The target is a bacterial DUF2087 domain-containing protein.

Target sequence: MDDALKPYLDAESRITRWPTRKMKQDRAPLLAYLAAKFALGTFYNEKQVNELLKQWHTFEDWALLRRELIEQGYLQRNANGQAYWRTPGEKAYQDKEF

Starting antibody Fv, numbered sequentially along each chain: VH: QVQLVQSGAEVKKPGSSVKVSCKASGYTSKDYVYHWVRQAPGQGLEWIGWIAPGFGVTEYNEKFKGKATITADESTNTAYMELSSLRSEDTAVYYCARGRLFSALYYWGQGTLVTVSS VL: DIQMTQSPSTLSASVGDRVTITCRSSQSIKTSNGANYLEWYQQKPGKAPKLLIYKASTLQSGVPARFSGSGSGTEFTLTISSLQPDDFATYYCFQNYTSTFTFGQGTKVEVK

Structure prediction before any mutation:
């Protein structure tokens, strides 16, 4: 487990908060951690993605996490959003505020 | 073990279309995808695209968008690839292959020769 | 799309030779946990390709031990330690790192 994640995990290994802008370097490890909960080669619909994310975080913002996983390239989806799948690639977090 | 059997060779005129089939037998999973791969005479392998039949999701090599259409019928364990507006350069052997996405292409069909000539 | 470039395009070799084929990707195909999403395929005339190696270095079941794969990131090598008559074929590298996949152009290993 990445030591950067420990402050964000509860006793059940769930993510308890989204890293602030000042701590943005922790966002990529956090997204990689969440992405690892998806099986490579498995397809998910949006409800299944949301339910998986609900299992692994506590602050009821699966829409944020799903959007970040897509935008940062940890998940792909088809054009109509009916199917999602994990990709092998992992990327450094890109700050979109600049 | 999985076996993939493709439809037979086709001879087509320029401007027409062709639909090649690939039937899977043996154990399969809803998460397995079909890939299509072409090989023109004397040339290398080119990946065309994949389909996940249970979700109807496809991805294509950009080169083949608008040329190839990949479909599947989950109830018959069969994938299809249709090539439109055939030209002589579409003459090739077309293979199907199967496995989980991001896993190896372990299972291959025998190939289907499509010949486009006037 | 990730481009895959093999060298050489053609290689003449004799039985017993050590054969080395290289494959270069236009960007890294390695994940942060160290997995390289590169495969090697063998193809003989008139036949479908056959998987030899996946994840850059893992030998597929039933493939002879004289085949090995190495490399990481953007540069990969297939080695045949002592070429056998059955090994004259065309070899392709293949990336499955993104949702759109790519073969290298192939390397033909022929008798000489």
């Amino acid at each position: 487990m990445d030591d950067a994640l420990k402050p964000y995990l509860d006793a059940e290994s769930r993510i308890t908060r989204w890293p602030t802008r000042k701590m943005k370097q922790d966002r990529a490890p956090l997204l990689a951690y969440l992405a690892a909960k998806f099986a490579l080669g498995t397809f998910y619909n949006e409800k299944q993605v949301n339910e998986l994310l609900k299992q692994w975080h506590t602050f009821e913002d699966w829409a944020l996490l799903r959007r970040e996983l897509i935008e940062q390239g940890y998940l792909q989806r088809n054009a109509n959003g009916q199917a999602y799948w994990r990709t092998p690639g992992e990327k450094a977090y890109q700050d979109k505020e600049f | 073990q999985v076996q993939l059997v493709q439809s037979g060779a086709e001879v087509k005129k320029p401007g027409s279309s062709v639909k090649v089939s690939c039937k899977a037998s043996g154990y399969t999973s809803k998460d397995y995808v079909y890939h299509w791969v072409r090989q023109a005479p004397g040339q290398g392998l080119e990946w065309i695209g994949w389909i996940a039949p249970g979700f109807g999701v496809t991805e294509y090599n950009e080169k083949f968008k608008g040329k190839a259409t990949i479909t599947a019928d989950e109830s018959t364990n069969t994938a299809y690839m249709e090539l439109s507006s055939l030209r002589s350069e579409d003459t090739a052997v077309y293979y199907c292959a199967r496995g989980r996405l991001f896993s190896a292409l372990y299972y291959w069909g025998q190939g289907t020769l499509v010949t486009v000539s006037s | 799309d990730i481009q895959m470039t093999q060298s050489p395009s053609t290689l003449s070799a004799s039985v017993g030779d050590r054969v080395t084929i290289t494959c270069r990707s236009s960007q890294s195909i390695k994940t942060s946990n160290g997995a390289n999403y590169l495969e090697w395929y063998q193809q003989k005339p008139g036949k479908a390709p056959k998987l030899l190696i996946y994840k850059a270095s893992t030998l597929q079941s039933g493939v002879p031990a004289r085949f090995s794969g190495s490399g990481s990131g953007t540069e990969f090598t297939l080695t045949i330690s002592s070429l056998q008559p059955d090994d004259f074929a065309t070899y392709y590298c293949f990336q499955n790192y993104t949702s759109t996949f790519t073969f290298g152009q192939g390397t033909k290993v022929e008798v000489k």

No binding was measured; every structure and outcome described here came from computational prediction.

## Round 1: Aromatic exchanges

VH W50F and F102Y together had a strongly negative predicted effect. In the baseline, VH Trp50 lay against the target's Phe43 and Trp85, and VH Phe102 against its Trp85, Thr87 and Pro88. The variant could not be placed reliably, so neither the smaller ring nor the added hydroxyl could be singled out.

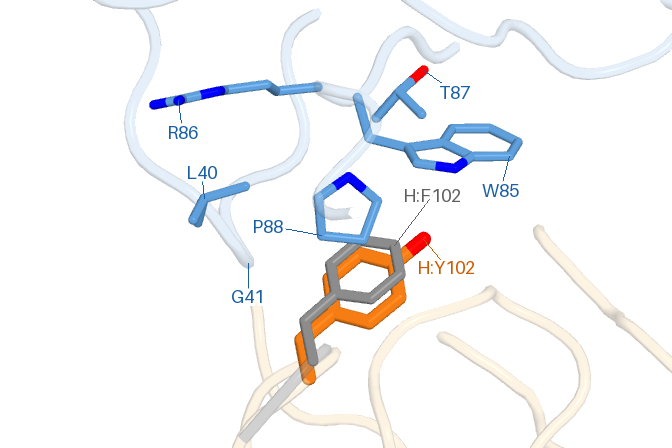
VH F102Y near target Trp85, Thr87 and Pro88, with the old side chain gray, the new one orange and target residues blue. Only one of the repeated predictions is pictured each time, with dashes for its possible hydrogen bonds; only those that persist from model to model count as bonds in the text.

## Round 2: VH Asp31 and Leu101

The predicted effect of VH D31L with L101M was also strongly negative. VH Asp31 had touched target Thr42, while VH Leu101 met target Phe43 and Trp85. Losing a polar group or exchanging branched leucine for flexible methionine could have mattered, but the resulting complex was too uncertain to tell.

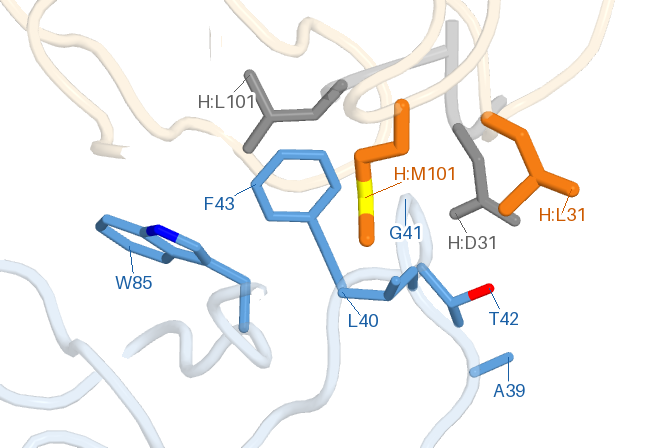
VH L101M and D31L, overlaid on the earlier pose, near target Thr42, Phe43 and Trp85.

## Round 3: VH Trp50 and VL Ser32

Pairing VH W50I with VL S32Y gave a large negative predicted effect. Isoleucine removed the broad ring that had contacted target Phe43 and Trp85, and bulky tyrosine replaced a serine hydrogen-bonded to target Glu90. No dependable binding arrangement emerged.

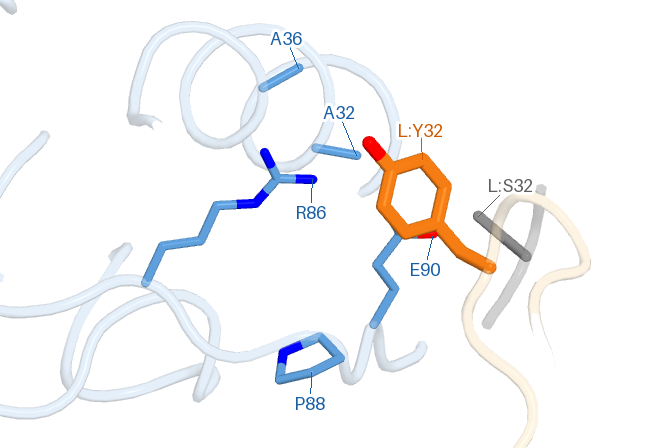
VL S32Y, overlaid on the earlier pose, near target Pro88 and Glu90.

## Round 4: CDR-H1 and CDR-H3

For VH D31V, R100M and L101N, the predicted effect was sharply negative, and the antibody's placement became uncertain. VH Arg100 had hydrogen-bonded to target Thr42 and the Leu40 backbone, bonds that methionine's side chain cannot donate. The other mutations put a nonpolar group where target Thr42 had been contacted and a polar one where its aromatic rings had been.

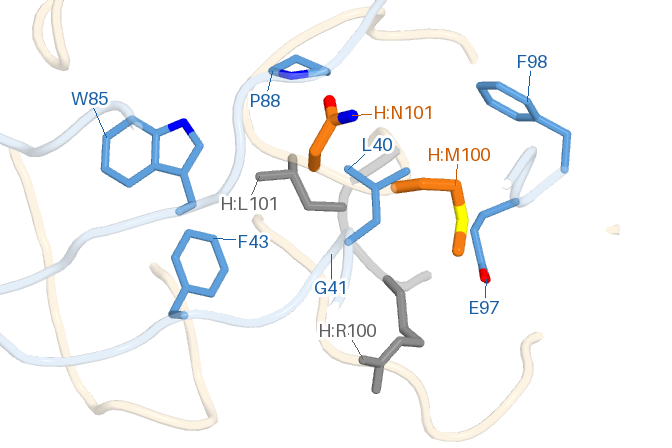
VH L101N and R100M near target Leu40, Gly41, Phe43 and Trp85.

## Round 5: VH Ala52, VL Thr31 and VL Ser99

VH A52T, VL T31R and VL S99T had a negative predicted effect. VH Thr52 still touched target Phe43, and VL Arg31 added a hydrogen bond to the target's Pro88 backbone. However, VL Thr99 only grazed target Trp85, to which serine had hydrogen-bonded, and VH Trp50 and Val57 lost that ring too. The looser hold on Trp85 may have outweighed several new contacts.

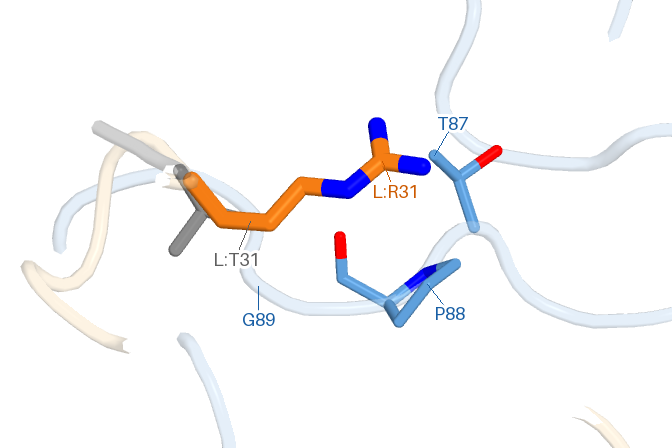
VL T31R beside target Thr87, Pro88 and Gly89, with the old binder overlaid on the new pose.

## Round 6: VH Ala52 and VL Thr31

With VH A52N and VL T31D, the predicted effect was positive, and both mutations entered the baseline. The more polar side chains kept their predecessors' partners, target Phe43 and Pro88 respectively. VH Phe102 additionally reached target Leu40. That hydrophobic contact may have helped, although the contacts did not reveal which mutation was responsible.

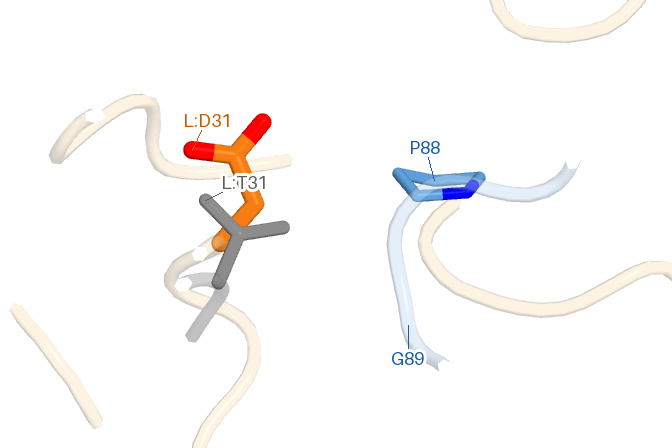
VL T31D beside target Pro88 and Gly89.

## Round 7: VH Asp31 and Trp50

Combining VH D31N and W50S produced a strongly negative predicted effect, with no trustworthy pose. VH Asp31 had touched target Thr42 and hydrogen-bonded to the Phe43 backbone, roles that asparagine could plausibly fill. Serine could hardly replace tryptophan's surface against target Phe43 and Trp85, making W50S the likelier cause.

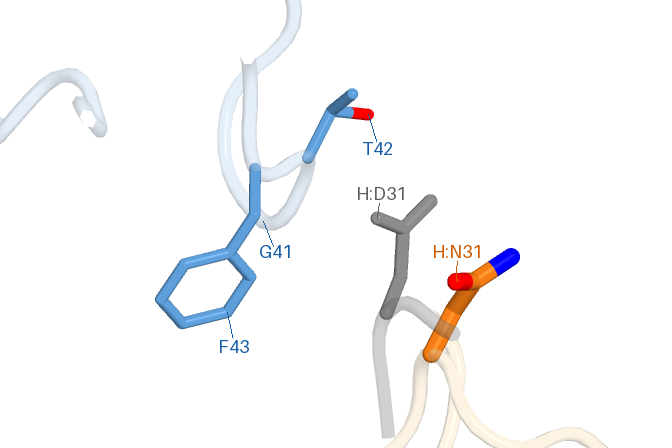
VH D31N, overlaid on the earlier pose, near target Gly41, Thr42 and Phe43.

## Round 8: VH Val57, VH Ser103 and VL Tyr37

The predicted effect of VH V57A, VH S103D and VL Y37F was positive, so all three were carried forward. VH Ala57 kept target Trp85 but no longer reached Asn78. VL Phe37 met target Leu40 and Pro88 as tyrosine had, suggesting that these nonpolar partners needed no hydroxyl. VH position 103 made no steady contact before or after, and the contacts left the gain unexplained.

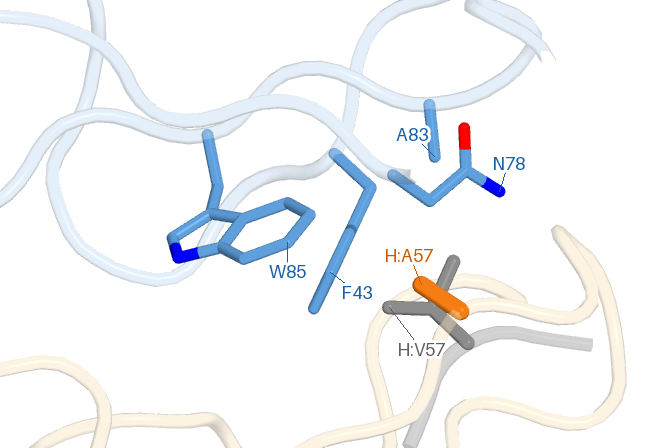
VH V57A near target Phe43, Asn78, Ala83 and Trp85.

## Round 9: VH Ala57 and two VL serines

VH A57P with VL S32G and S99D was negative in its predicted effect. VH Pro57 added contacts with target Phe43 and Ala83, but VL Gly32 gave up Glu90 and VL Asp99 lost the hydrogen bond to Trp85. VH Glu59 and Leu101 also left that tryptophan. As in round 5, new contacts seemed not to compensate for disturbing target Trp85.

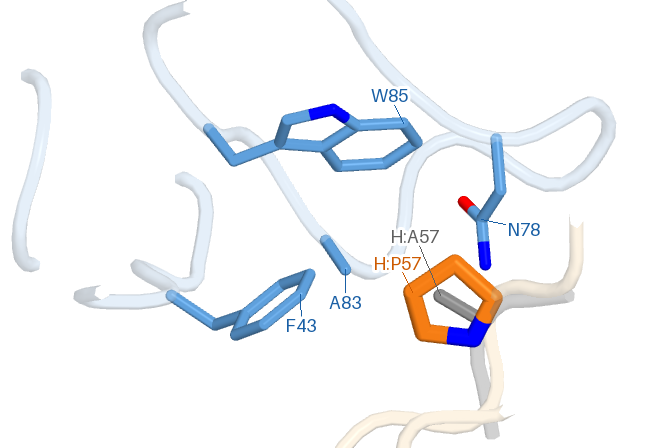
VH A57P near target Phe43, Asn78, Ala83 and Trp85.

## Round 10: CDR-H1 and CDR-L1

VH S29D, VH D31N and VL A35I had an essentially neutral predicted effect, and the baseline stood. VH Asn31 reproduced aspartate's contacts with target Thr42 and the Phe43 backbone, while the other two positions still had no steady partner. VH Ala57 gained target Phe43, and VH Arg100 lost hydrogen bonds to Leu40 and Thr42, evidently at little net cost.

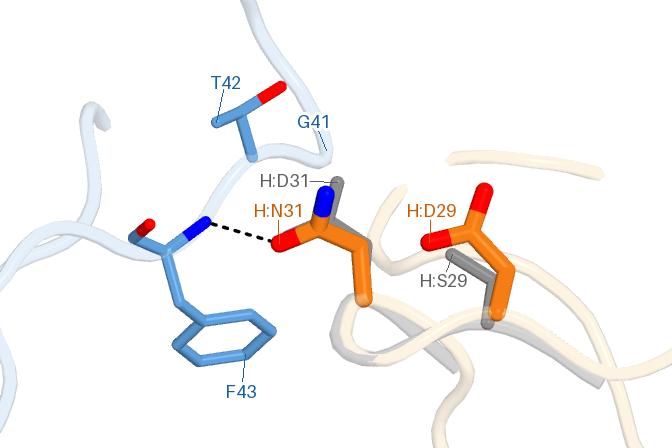
VH D31N and S29D, with target Gly41, Thr42 and Phe43.

## Round 11: CDR-H3 and VL Phe37

A large negative predicted effect followed VH R100Y, VH F102Y and VL F37L. VH Tyr100 kept none of arginine's bonds to target Leu40, Gly41 and Thr42. VH Tyr102 gained a hydrogen bond to the target's Arg86 backbone and retained Pro88, but lost Leu40, Trp85 and Thr87. VL Leu37 lost target Leu40 as well, and VL Ser99 its bond to Trp85. All three mutated positions had thus let go of Leu40, which probably contributed.

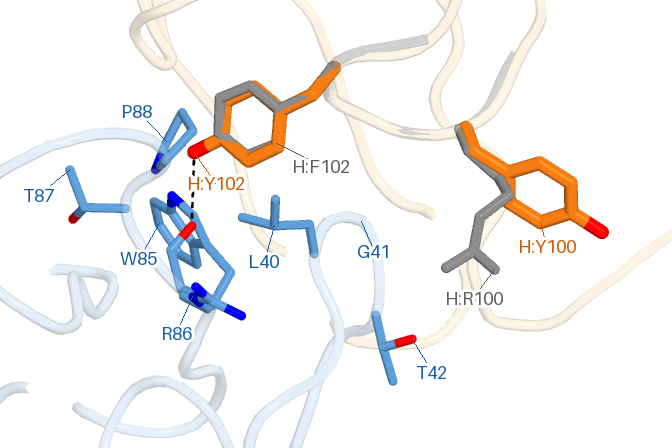
VH F102Y and R100Y near target Leu40, Gly41, Thr42, Trp85 and Pro88.

## Round 12: CDR-H2 and VL Tyr97

VH F55H, VH G56F and VL Y97I gave a strongly negative predicted effect. VH Phe55 had covered target Phe43, Tyr44, Asn45 and Ala83, VH Gly56 had brushed Asn78, and VL Tyr97 had rested on Pro88 and Gly89. Replacing two contacting rings while adding bulk at a glycine may have spoiled the fit, but no reliable complex was available to show how.

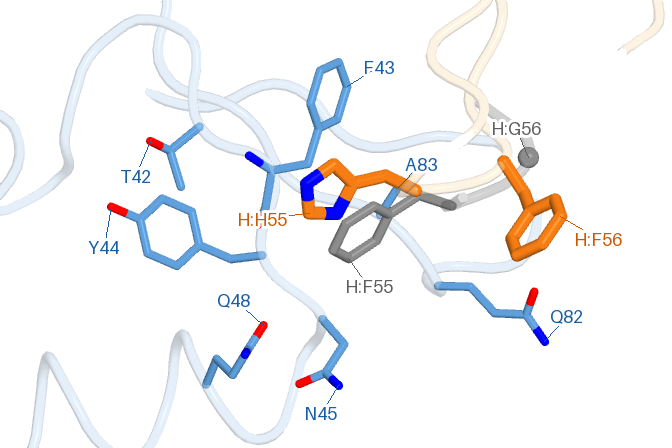
VH F55H and G56F, overlaid on the earlier pose, near target Phe43, Tyr44, Asn45 and Ala83.

## Round 13: Three VH loops

The predicted effect was heavily negative for VH V33R, F55Y and F102S, again without a credible pose. A long, charged arginine replaced the valine against target Phe43, and VH Phe55 acquired a hydroxyl. Serine removed the ring spanning target Leu40, Trp85, Thr87 and Pro88. Each mutation added polarity to a largely hydrophobic contact, a possible shared liability.

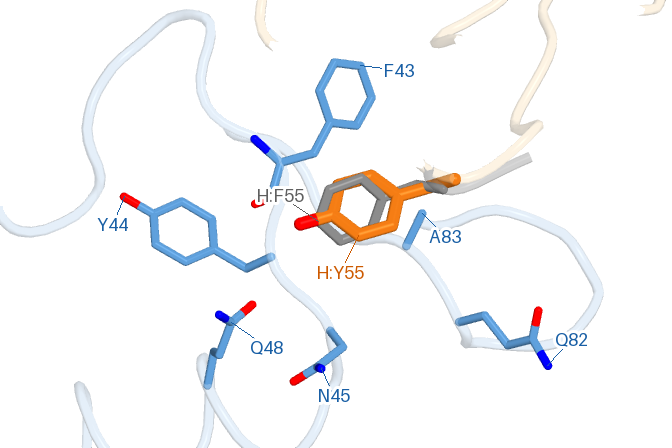
VH F55Y, overlaid on the earlier pose, near target Phe43, Tyr44, Asn45 and Ala83.

## Round 14: VH Lys30 and Gly56

VH K30I and G56N were about neutral in predicted effect and were not retained. VH position 30 had no steady partner either way, and VH Asn56 only skimmed target Asn78, as glycine had. VH Ala57 lost target Trp85, so not every contact with that ring appeared essential.

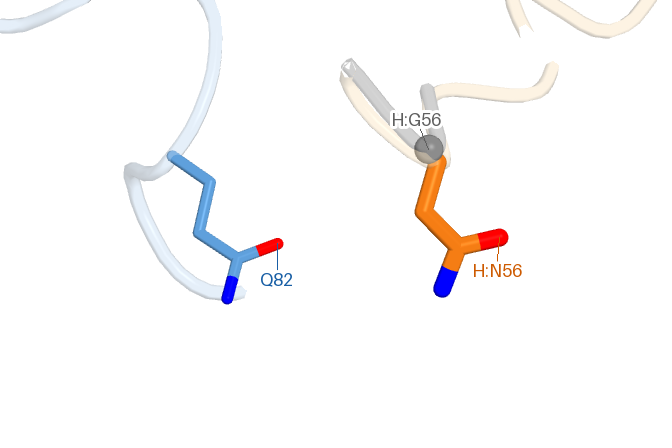
VH G56N near target Gln82.

## Round 15: VH Asp31, Glu59 and Ala104

Together, VH D31N, E59V and A104P had a positive predicted effect and became the new baseline. VH Asn31 preserved the contacts with target Thr42 and Phe43, and VH Val59 offered Trp85 a nonpolar neighbor in place of a charged one. VH Pro104, like alanine, made no steady contact but may have stiffened CDR-H3. Backbone hydrogen bonds appeared from VH Gly56 to target Asn78 and from VL Tyr97 to target Gly89, while VL Ser32 lost Glu90. No single mutation could be credited.

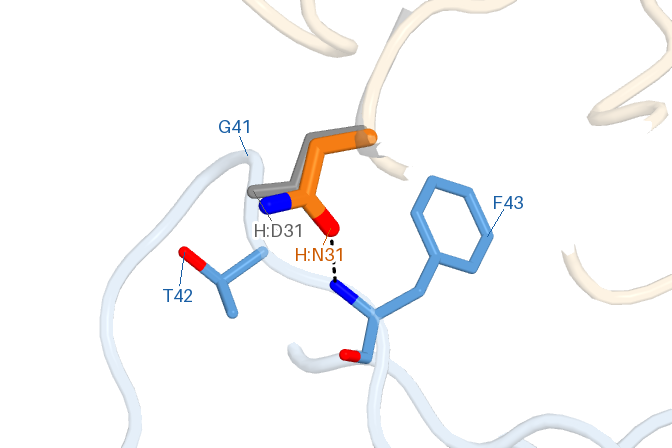
VH D31N beside target Gly41, Thr42 and Phe43.

## Round 16: VH Val33, Gly56 and Ala57

VH V33I, G56Q and A57S yielded a negative predicted effect. VH Ile33 still met target Phe43, and VH Ser57 hydrogen-bonded to Asn78 but gave up Trp85. Both backbone bonds gained in round 15 disappeared, and the new serine bond apparently did not replace them.

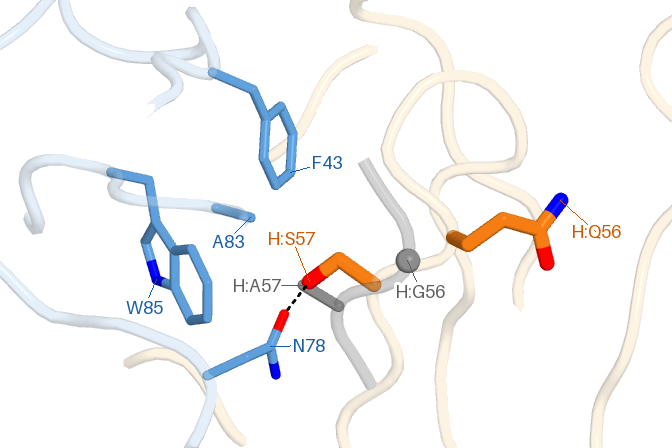
VH A57S and G56Q near target Phe43, Asn78, Ala83 and Trp85.

## What the predictions favor

The best design came from round 15, carrying VH D31N, A52N, V57A, E59V, S103D and A104P with VL T31D and Y37F. Its predicted improvement over the start was large, and its interface was modelled with confidence.

Final sequence: VH: QVQLVQSGAEVKKPGSSVKVSCKASGYTSKNYVYHWVRQAPGQGLEWIGWINPGFGATVYNEKFKGKATITADESTNTAYMELSSLRSEDTAVYYCARGRLFDPLYYWGQGTLVTVSS VL: DIQMTQSPSTLSASVGDRVTITCRSSQSIKDSNGANFLEWYQQKPGKAPKLLIYKASTLQSGVPARFSGSGSGTEFTLTISSLQPDDFATYYCFQNYTSTFTFGQGTKVEVK

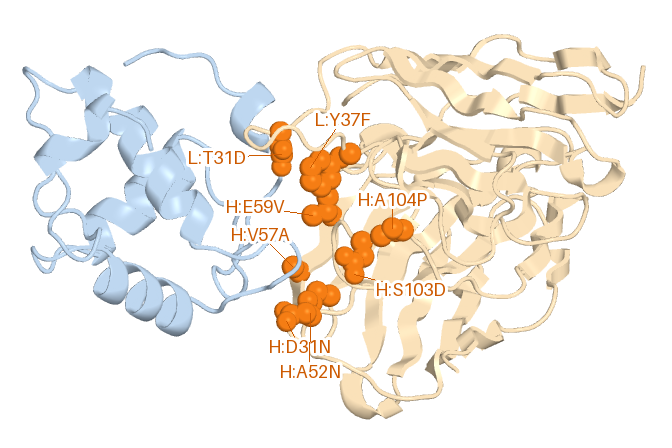
The final complex, with the target pale blue, the binder pale orange and side chains differing from the start as orange spheres.

The predictions favor enclosing target Phe43 and Trp85 with aromatic VH Trp50 and Phe55 and aliphatic VH Val33, Ala57, Val59 and Leu101. They likewise favor rings at VH Phe102, VL Phe37 and VL Tyr97 around target Pro88, the first two also covering Leu40.

Polar groups are favored where they have partners: VH Arg100 at the target's Leu40 to Thr42 loop, VH Asn31 or Asp31 at its Phe43 backbone, and VL Ser99 at Trp85. The best design also placed VH Asn52 against target Phe43 and VL Asp31 against Pro88, and kept the VH Gly56 backbone bonded to Asn78.

Although no mutation was tested alone, the predictions argue against shrinking VH Trp50, making VH Phe55 or Phe102 more polar, or replacing VH Arg100, VH Leu101 or VL Ser99. They also discourage gaining new contacts at the cost of the hold on target Trp85.